The target was a type II toxin-antitoxin system mRNA interferase toxin of the RelE/StbE family, from the Parcubacteria group.

Target sequence: MLYRSSRFRRQWKRLSVRIRDEATARLEMLVRSEYDPLLNNHALSGKYAEYRSINVTNDFRIAYRRVPDGFYLIAVGTHSELYK

Starting minibinder sequence: MAKMSPEERAIMDRRAKKIKKAVKAGDDEEEFFLFSNRIFAAKKNGFDERVPRLFEKLIKVLEKSKMPDAAHNKKRVEKMLAEHKAAKAARAAA

In silico complex, binder last:
Amino acid sequence: MLYRSSRFRRQWKRLSVRIRDEATARLEMLVRSEYDPLLNNHALSGKYAEYRSINVTNDFRIAYRRVPDGFYLIAVGTHSELYK
Amino acid sequence: MAKMSPEERAIMDRRAKKIKKAVKAGDDEEEFFLFSNRIFAAKKNGFDERVPRLFEKLIKVLEKSKMPDAAHNKKRVEKMLAEHKAAKAARAAA
């Protein structure tokens, strides 16, 4: 099951239609197979150590963490927007 | 293995309650997101026979929605439904 932070919901609304379509496809892929190679799923480090990142496009990422019954979506945006 | 565990049933029930809450609040975007979640879960858990009905219900949600991108999302979901039906028909023909 997917859950969203308020930050994710606001950032989602800023995305173009094309990026939202791509992000939706990646989220379906995440639910089906968390470690599908097309996601480029990797753990984050430092102050983001509880979070993982998946690729939406070359520039756009989704940051999330695991919860007992699914995934909690923290943020969506470009690499620089998410990680400073 | 399409057998639903107690944990999976609890998740499905929680998801249905969240959708009802979004409808009561008039939150069209949340309703769309939660319904999409329901479809993703049905596909993952092997409840494929429910998926066409869920797509049809989501299309009806989008038809009455006031979201700015509702028409776009309706076209996307209609395409997904058509692809799902075509894939099922191709498997049946093989």

All structures were generated computationally, and every effect on binding was predicted from them rather than measured.

The first variant combined K43V and K44E in binder helix 2, and predicted binding was much weaker. In the starting design, Lys43 formed a salt bridge with target Glu28, while Lys44 lay against target Val31 and hydrogen-bonded to its backbone. The variant could not be placed reliably on the target. Losing positive charge near Glu28 was a plausible cause, although the effects of the two mutations could not be separated.

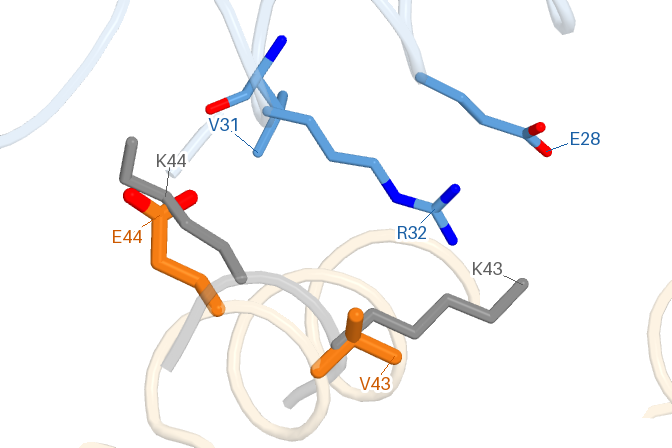
K43V and K44E, with the old side chains in gray, the new ones in orange, and target Glu28, Val31 and Arg32 in blue. Each close-up shows one of several predicted models, with close polar atoms joined by dashes; the discussion ignores those that don't recur across predictions.

F33W, also in helix 2, was computed to be unfavorable. Phe33 had rested against target Leu2 and Arg4, whereas the tryptophan variant had no dependable binding geometry. The larger ring may have been harder to accommodate in this sequence.

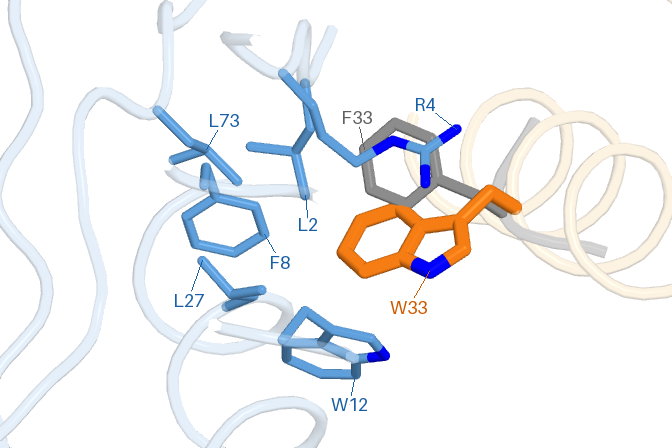
F33W among target Leu2, Arg4, Phe8, Trp12, Leu27 and Leu73.

With S36L and N37M together in helix 2, the modelled interaction got stronger. Ser36 had made no consistent contact, and Leu36 only grazed target Thr24. Asn37 had touched target Met1 and Leu2 and hydrogen-bonded to the Leu2 backbone; Met37 kept just the packing against Leu2. Elsewhere, binder Lys44 gained contact with target Arg32, and binder Phe40 lost contact with Leu2. Added nonpolar surface may have outweighed the lost hydrogen bond, but neither mutation could be credited alone. This variant became the parent sequence.

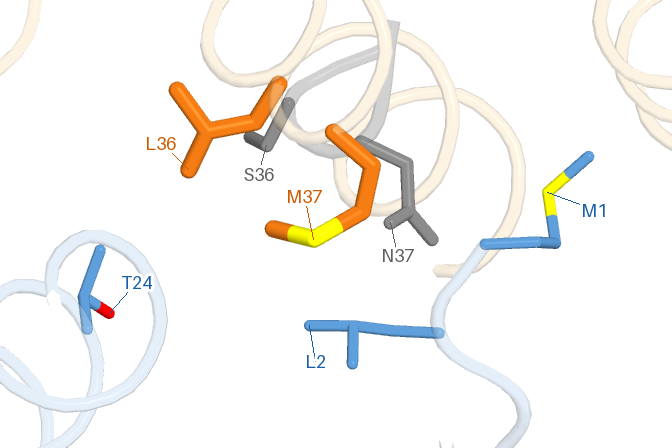
S36L and N37M beside target Met1, Leu2 and Thr24.

K43Y was expected to hurt binding substantially. The salt bridge from Lys43 to target Glu28 gave way to a glancing tyrosine contact, and binder Lys44 no longer reached target Arg32. A neutral ring cannot complement a carboxylate as lysine does, which probably contributed to the loss.

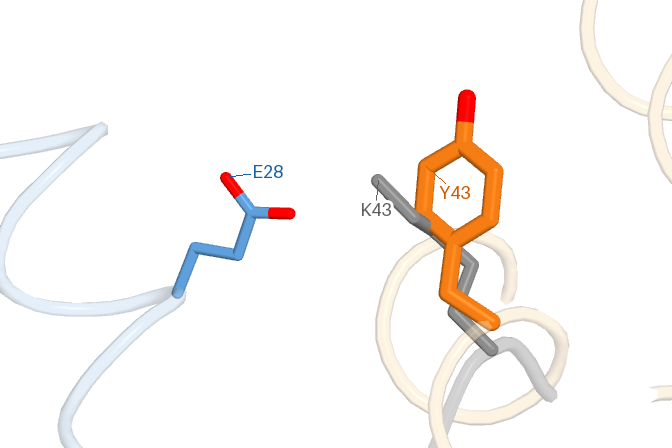
K43Y next to target Glu28.

Pairing F33W with R76Y, in helix 4, left predicted binding about the same. Trp33 retained the contacts with target Leu2 and Arg4, hydrogen-bonded to the Leu2 backbone, and reached target Phe8, Trp12, Leu27 and Leu73. Tyr76 lost the arginine's salt bridge to target Asp21, but kept the packing and backbone hydrogen bond there and also touched target Thr24. The salt bridge from binder Arg14 to target Asp69 disappeared. Gains and losses may have cancelled, though F33W had been tried alone only in a different background. Neither mutation was kept.

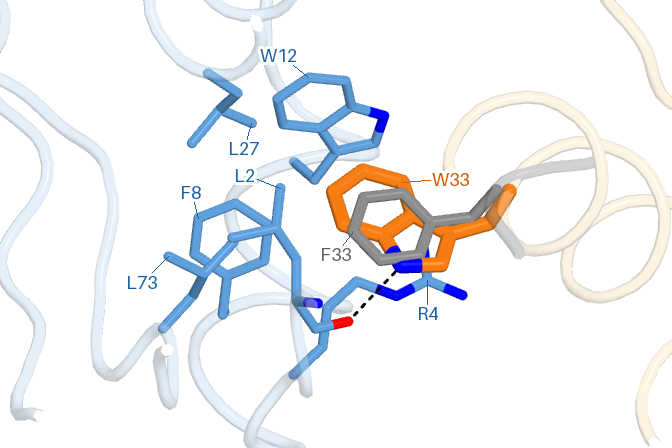
F33W surrounded by target Leu2, Arg4, Phe8, Trp12, Leu27 and Leu73.

E29Q, in helix 2, made the modelled interaction much weaker. Glu29 had formed salt bridges with target Arg4 and Arg9, while Gln29 merely brushed target Arg20. Neighboring contacts shifted too: binder Asp27 switched from target Arg9 to Lys13, and binder Phe33 traded target Leu2 for Phe8 and Trp12. Because glutamine is nearly the same size as glutamate, the result suggested that the negative charge held this part of the binder in register.

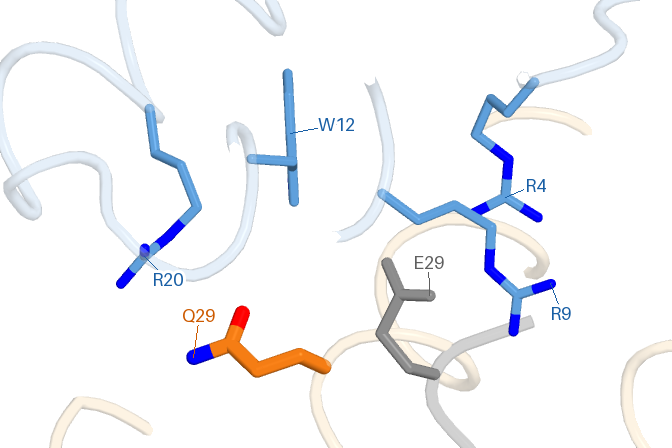
E29Q with target Arg4, Arg9, Trp12 and Arg20.

Predicted binding was weaker with K43H. The salt bridge to target Glu28 was lost, and His43 made only marginal contact with target Arg32. Histidine is shorter than lysine and mostly uncharged at neutral pH, so this result, like that for tyrosine, pointed to a preference for a long, positive side chain.

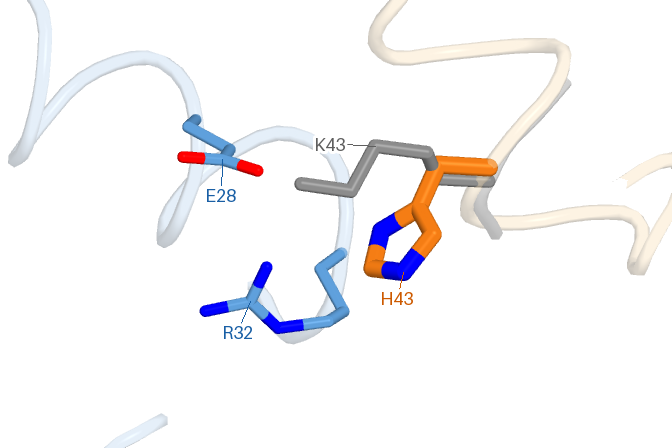
K43H near target Glu28 and Arg32.

The combination of F40L in helix 2 and M80Q in helix 4 was computed to be strongly unfavorable. Phe40 had lain across target Thr24 and Glu28, whereas Leu40 sat against Glu28 and Val31. Met80 had scarcely reached Thr24, and Gln80 gained a hydrogen bond to Glu28. Despite some new contacts elsewhere, the salt bridges from binder Lys43 to Glu28 and from binder Glu29 to target Arg9 were lost. Either removing the ring or adding a competing partner for Glu28 could have disturbed the interface.

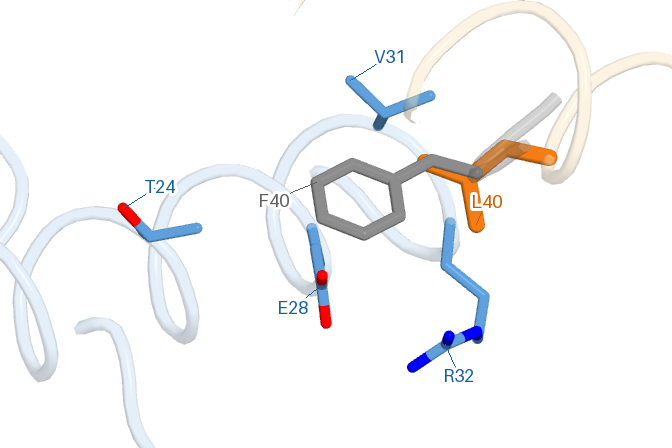
F40L alongside target Thr24, Glu28, Val31 and Arg32.

K21E, in binder helix 1, was expected to help. Neither the lysine nor the glutamate made a persistent contact with the target, although binder Ile11 now settled against target Met1 and Asp69. The contacts at the mutated position did not explain the gain; an indirect effect on helix placement or overall charge was possible. K21E was carried into the parent sequence.

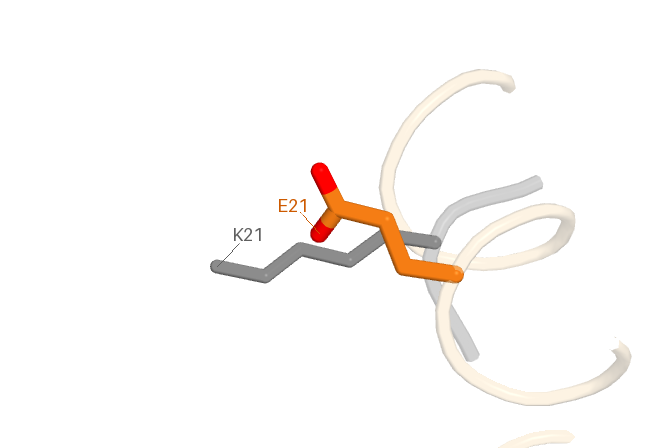
K21E on the binder, with no target residue near enough to be drawn.

The modelled interaction weakened with F40E. In place of the ring's packing against target Thr24 and Glu28, Glu40 touched Glu28 and Val31 and formed a salt bridge with target Arg32. It also put a negative charge beside Glu28. Binder Lys43 lost its pairing with Glu28 and ended up near the like-charged Arg32, and binder Glu30 lost target Arg9. These costs apparently exceeded the benefit of the new pairings, including one between binder Arg76 and Glu28.

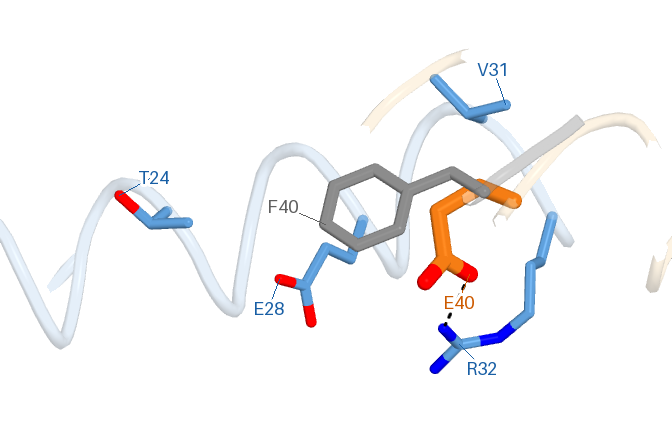
F40E with target Thr24, Glu28, Val31 and Arg32.

F33I greatly weakened predicted binding. Where Phe33 had nestled against target Leu2 and Arg4, the isoleucine variant gave no trustworthy arrangement from which to read contacts. Isoleucine is nonpolar but shorter and branched near the backbone, so hydrophobicity alone seemed insufficient without the reach and flat face of a ring.

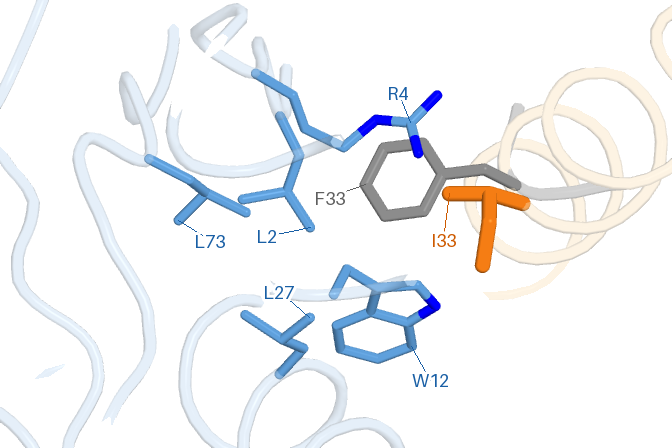
F33I among target Leu2, Arg4, Trp12, Leu27 and Leu73.

I11V, in helix 1, was computed to be roughly neutral. Ile11 had touched target Met1 and Asp69, and the smaller valine kept only Met1. The contact with Asp69 therefore appeared to contribute little. The parent sequence retained isoleucine.

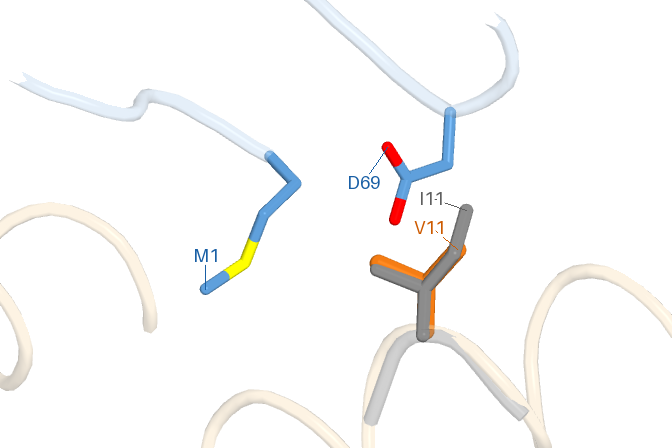
I11V beside target Met1 and Asp69.

F33R was expected to hurt severely. No reliable complex emerged once the phenylalanine lying against target Leu2 and Arg4 was replaced. Arginine would bring a positive charge close to Arg4 and into a largely nonpolar patch, a likely mismatch in both respects.

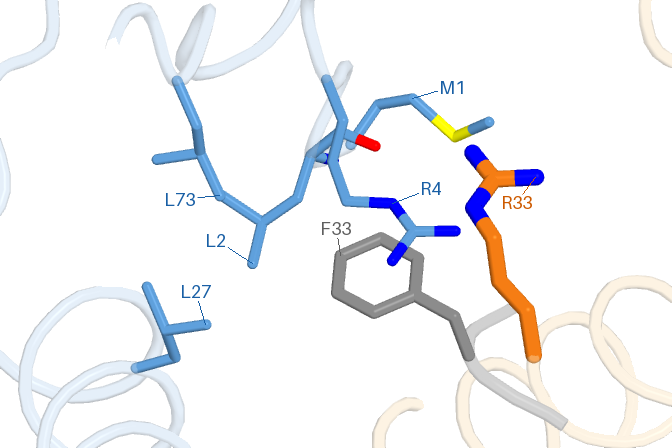
F33R overlaid on the parent's pose, with target Met1, Leu2, Arg4, Leu27 and Leu73.

For the variant carrying E29Y and F33K, predicted binding was far weaker. The mutations removed the carboxylate that paired with target Arg4 and Arg9 and the ring that met target Leu2 and Arg4. The binder's placement became too uncertain to assign new contacts. Both positions had already been sensitive to single mutations, so either change could have been responsible.

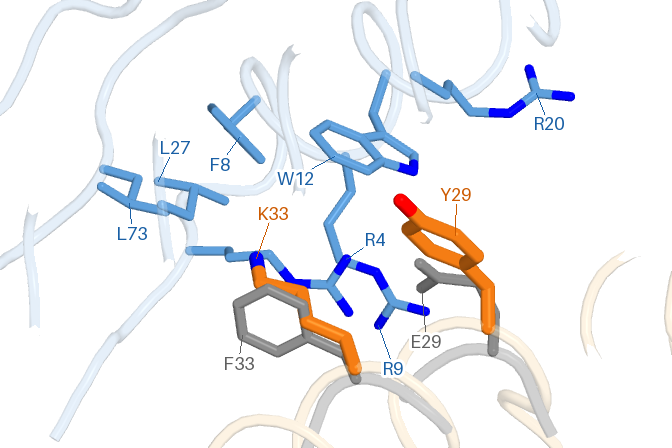
E29Y and F33K superimposed on the parent's pose, with target residues including Arg4, Arg9, Trp12 and Leu27.

H72A with R76F, both in helix 4, was computed to be unfavorable. His72 had contacted target Val17 and Asp21 and hydrogen-bonded to Asp21, while Ala72 only skimmed Val17. Phe76 preserved the arginine's packing against target Asp21 and Thr24, but neither its salt bridge nor its backbone hydrogen bond to Asp21. Stripping these polar partners from Asp21 was a reasonable explanation, since the earlier neutral variant containing R76Y had kept hydrogen bonding there. The share due to each mutation remained unknown.

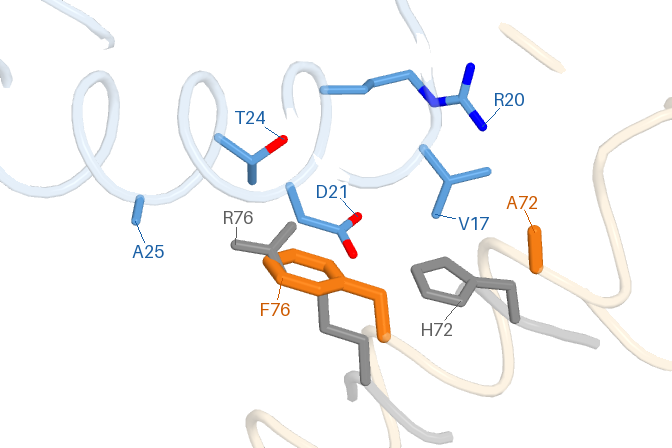
H72A and R76F facing target Val17, Arg20, Asp21, Thr24 and Ala25.

The charge reversals E30R and R76D made the modelled interaction much weaker. Glu30, in helix 2, had paired with target Arg4 and Arg9, and Arg76 with target Asp21. The variant had no well-defined position on the target. Each mutation would set like charges opposite one another, so repulsion at either site or both was the likely cause.

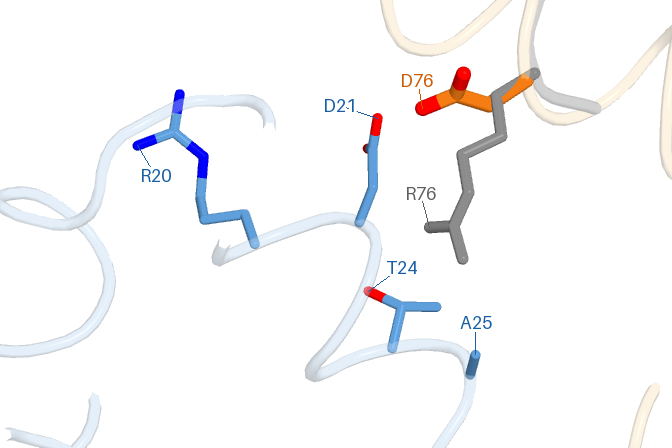
R76D laid over the parent's pose, near target Arg20, Asp21, Thr24 and Ala25.

E29D made no appreciable difference to predicted binding. Although shorter than glutamate, Asp29 maintained the salt bridges to target Arg4 and Arg9. Set against the large loss with glutamine, this suggested that charge mattered more than exact length here. The parent sequence kept Glu29.

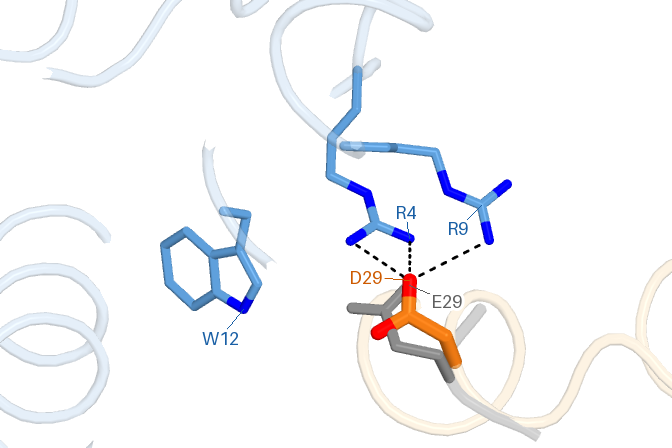
E29D next to target Arg4, Arg9 and Trp12.

R15Y, in helix 1, strengthened predicted binding. Arg15 had simply leaned on target Met1; Tyr15 kept that contact and added a hydrogen bond to the backbone of target Leu2. Binder Arg14 also gained contact with Met1 and binder Phe33 with target Leu27, while binder Ile11 lost target Asp69. Tyrosine probably suited the site because its ring could cover the methionine while its hydroxyl reached a stretch of backbone once engaged by binder Asn37. The mutation was kept.

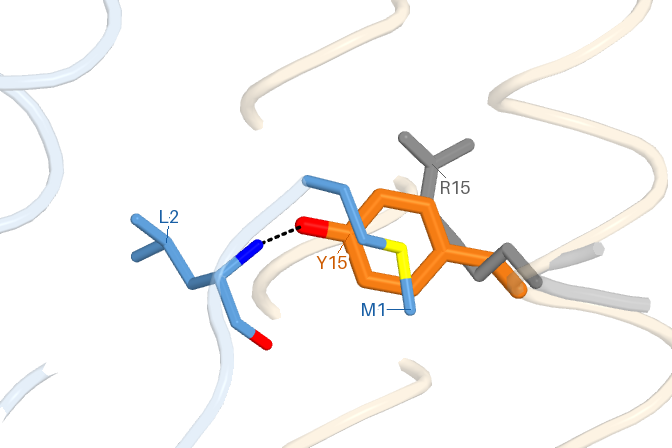
R15Y beside target Met1 and Leu2.

The best design overall carried R15Y, K21E, S36L and N37M. Its predicted binding was much stronger than that of the starting design, and its interface was modelled with confidence.

Final sequence: MAKMSPEERAIMDRYAKKIKEAVKAGDDEEEFFLFLMRIFAAKKNGFDERVPRLFEKLIKVLEKSKMPDAAHNKKRVEKMLAEHKAAKAARAAA

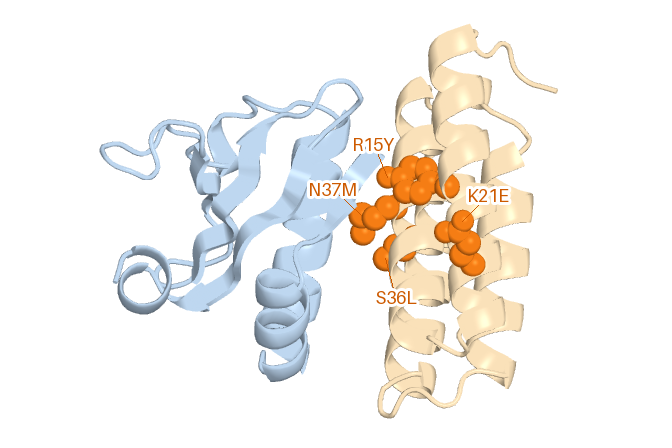
The whole final complex, with the target in pale blue, the binder in pale orange, and side chains that differ from the start as orange spheres.

Taken together, the predictions favored a binder whose helix 2 presented a nonpolar middle flanked by charges complementary to the target. At one end, binder Asp27, Glu29 and Glu30 met target Arg9, with the glutamates also engaging Arg4; either acidic residue served at position 29. In the middle, phenylalanine was preferred at position 33, against target Arg4 and Leu27, with tryptophan tolerated only in one combined variant. Leu36 and Met37 were favorable as a pair, and Phe40, over target Thr24 and Glu28, was best left in place. At the other end, binder Lys43 supplied a positive partner for target Glu28, and Lys44 lay against target Val31 and Arg32.

Outside helix 2, the predictions favored tyrosine at binder position 15 for target Met1 and the Leu2 backbone, and hydrogen-bonding side chains such as His72 and Arg76 around target Asp21. Binder position 11 accepted isoleucine or valine, and glutamate was preferred over lysine at binder position 21 despite making no lasting contact. The changes to avoid were neutralizing Glu29 or Lys43, replacing Phe33 with a branched aliphatic or positive side chain, removing the polar partners of target Asp21 together, and placing like charges opposite the target's charged residues.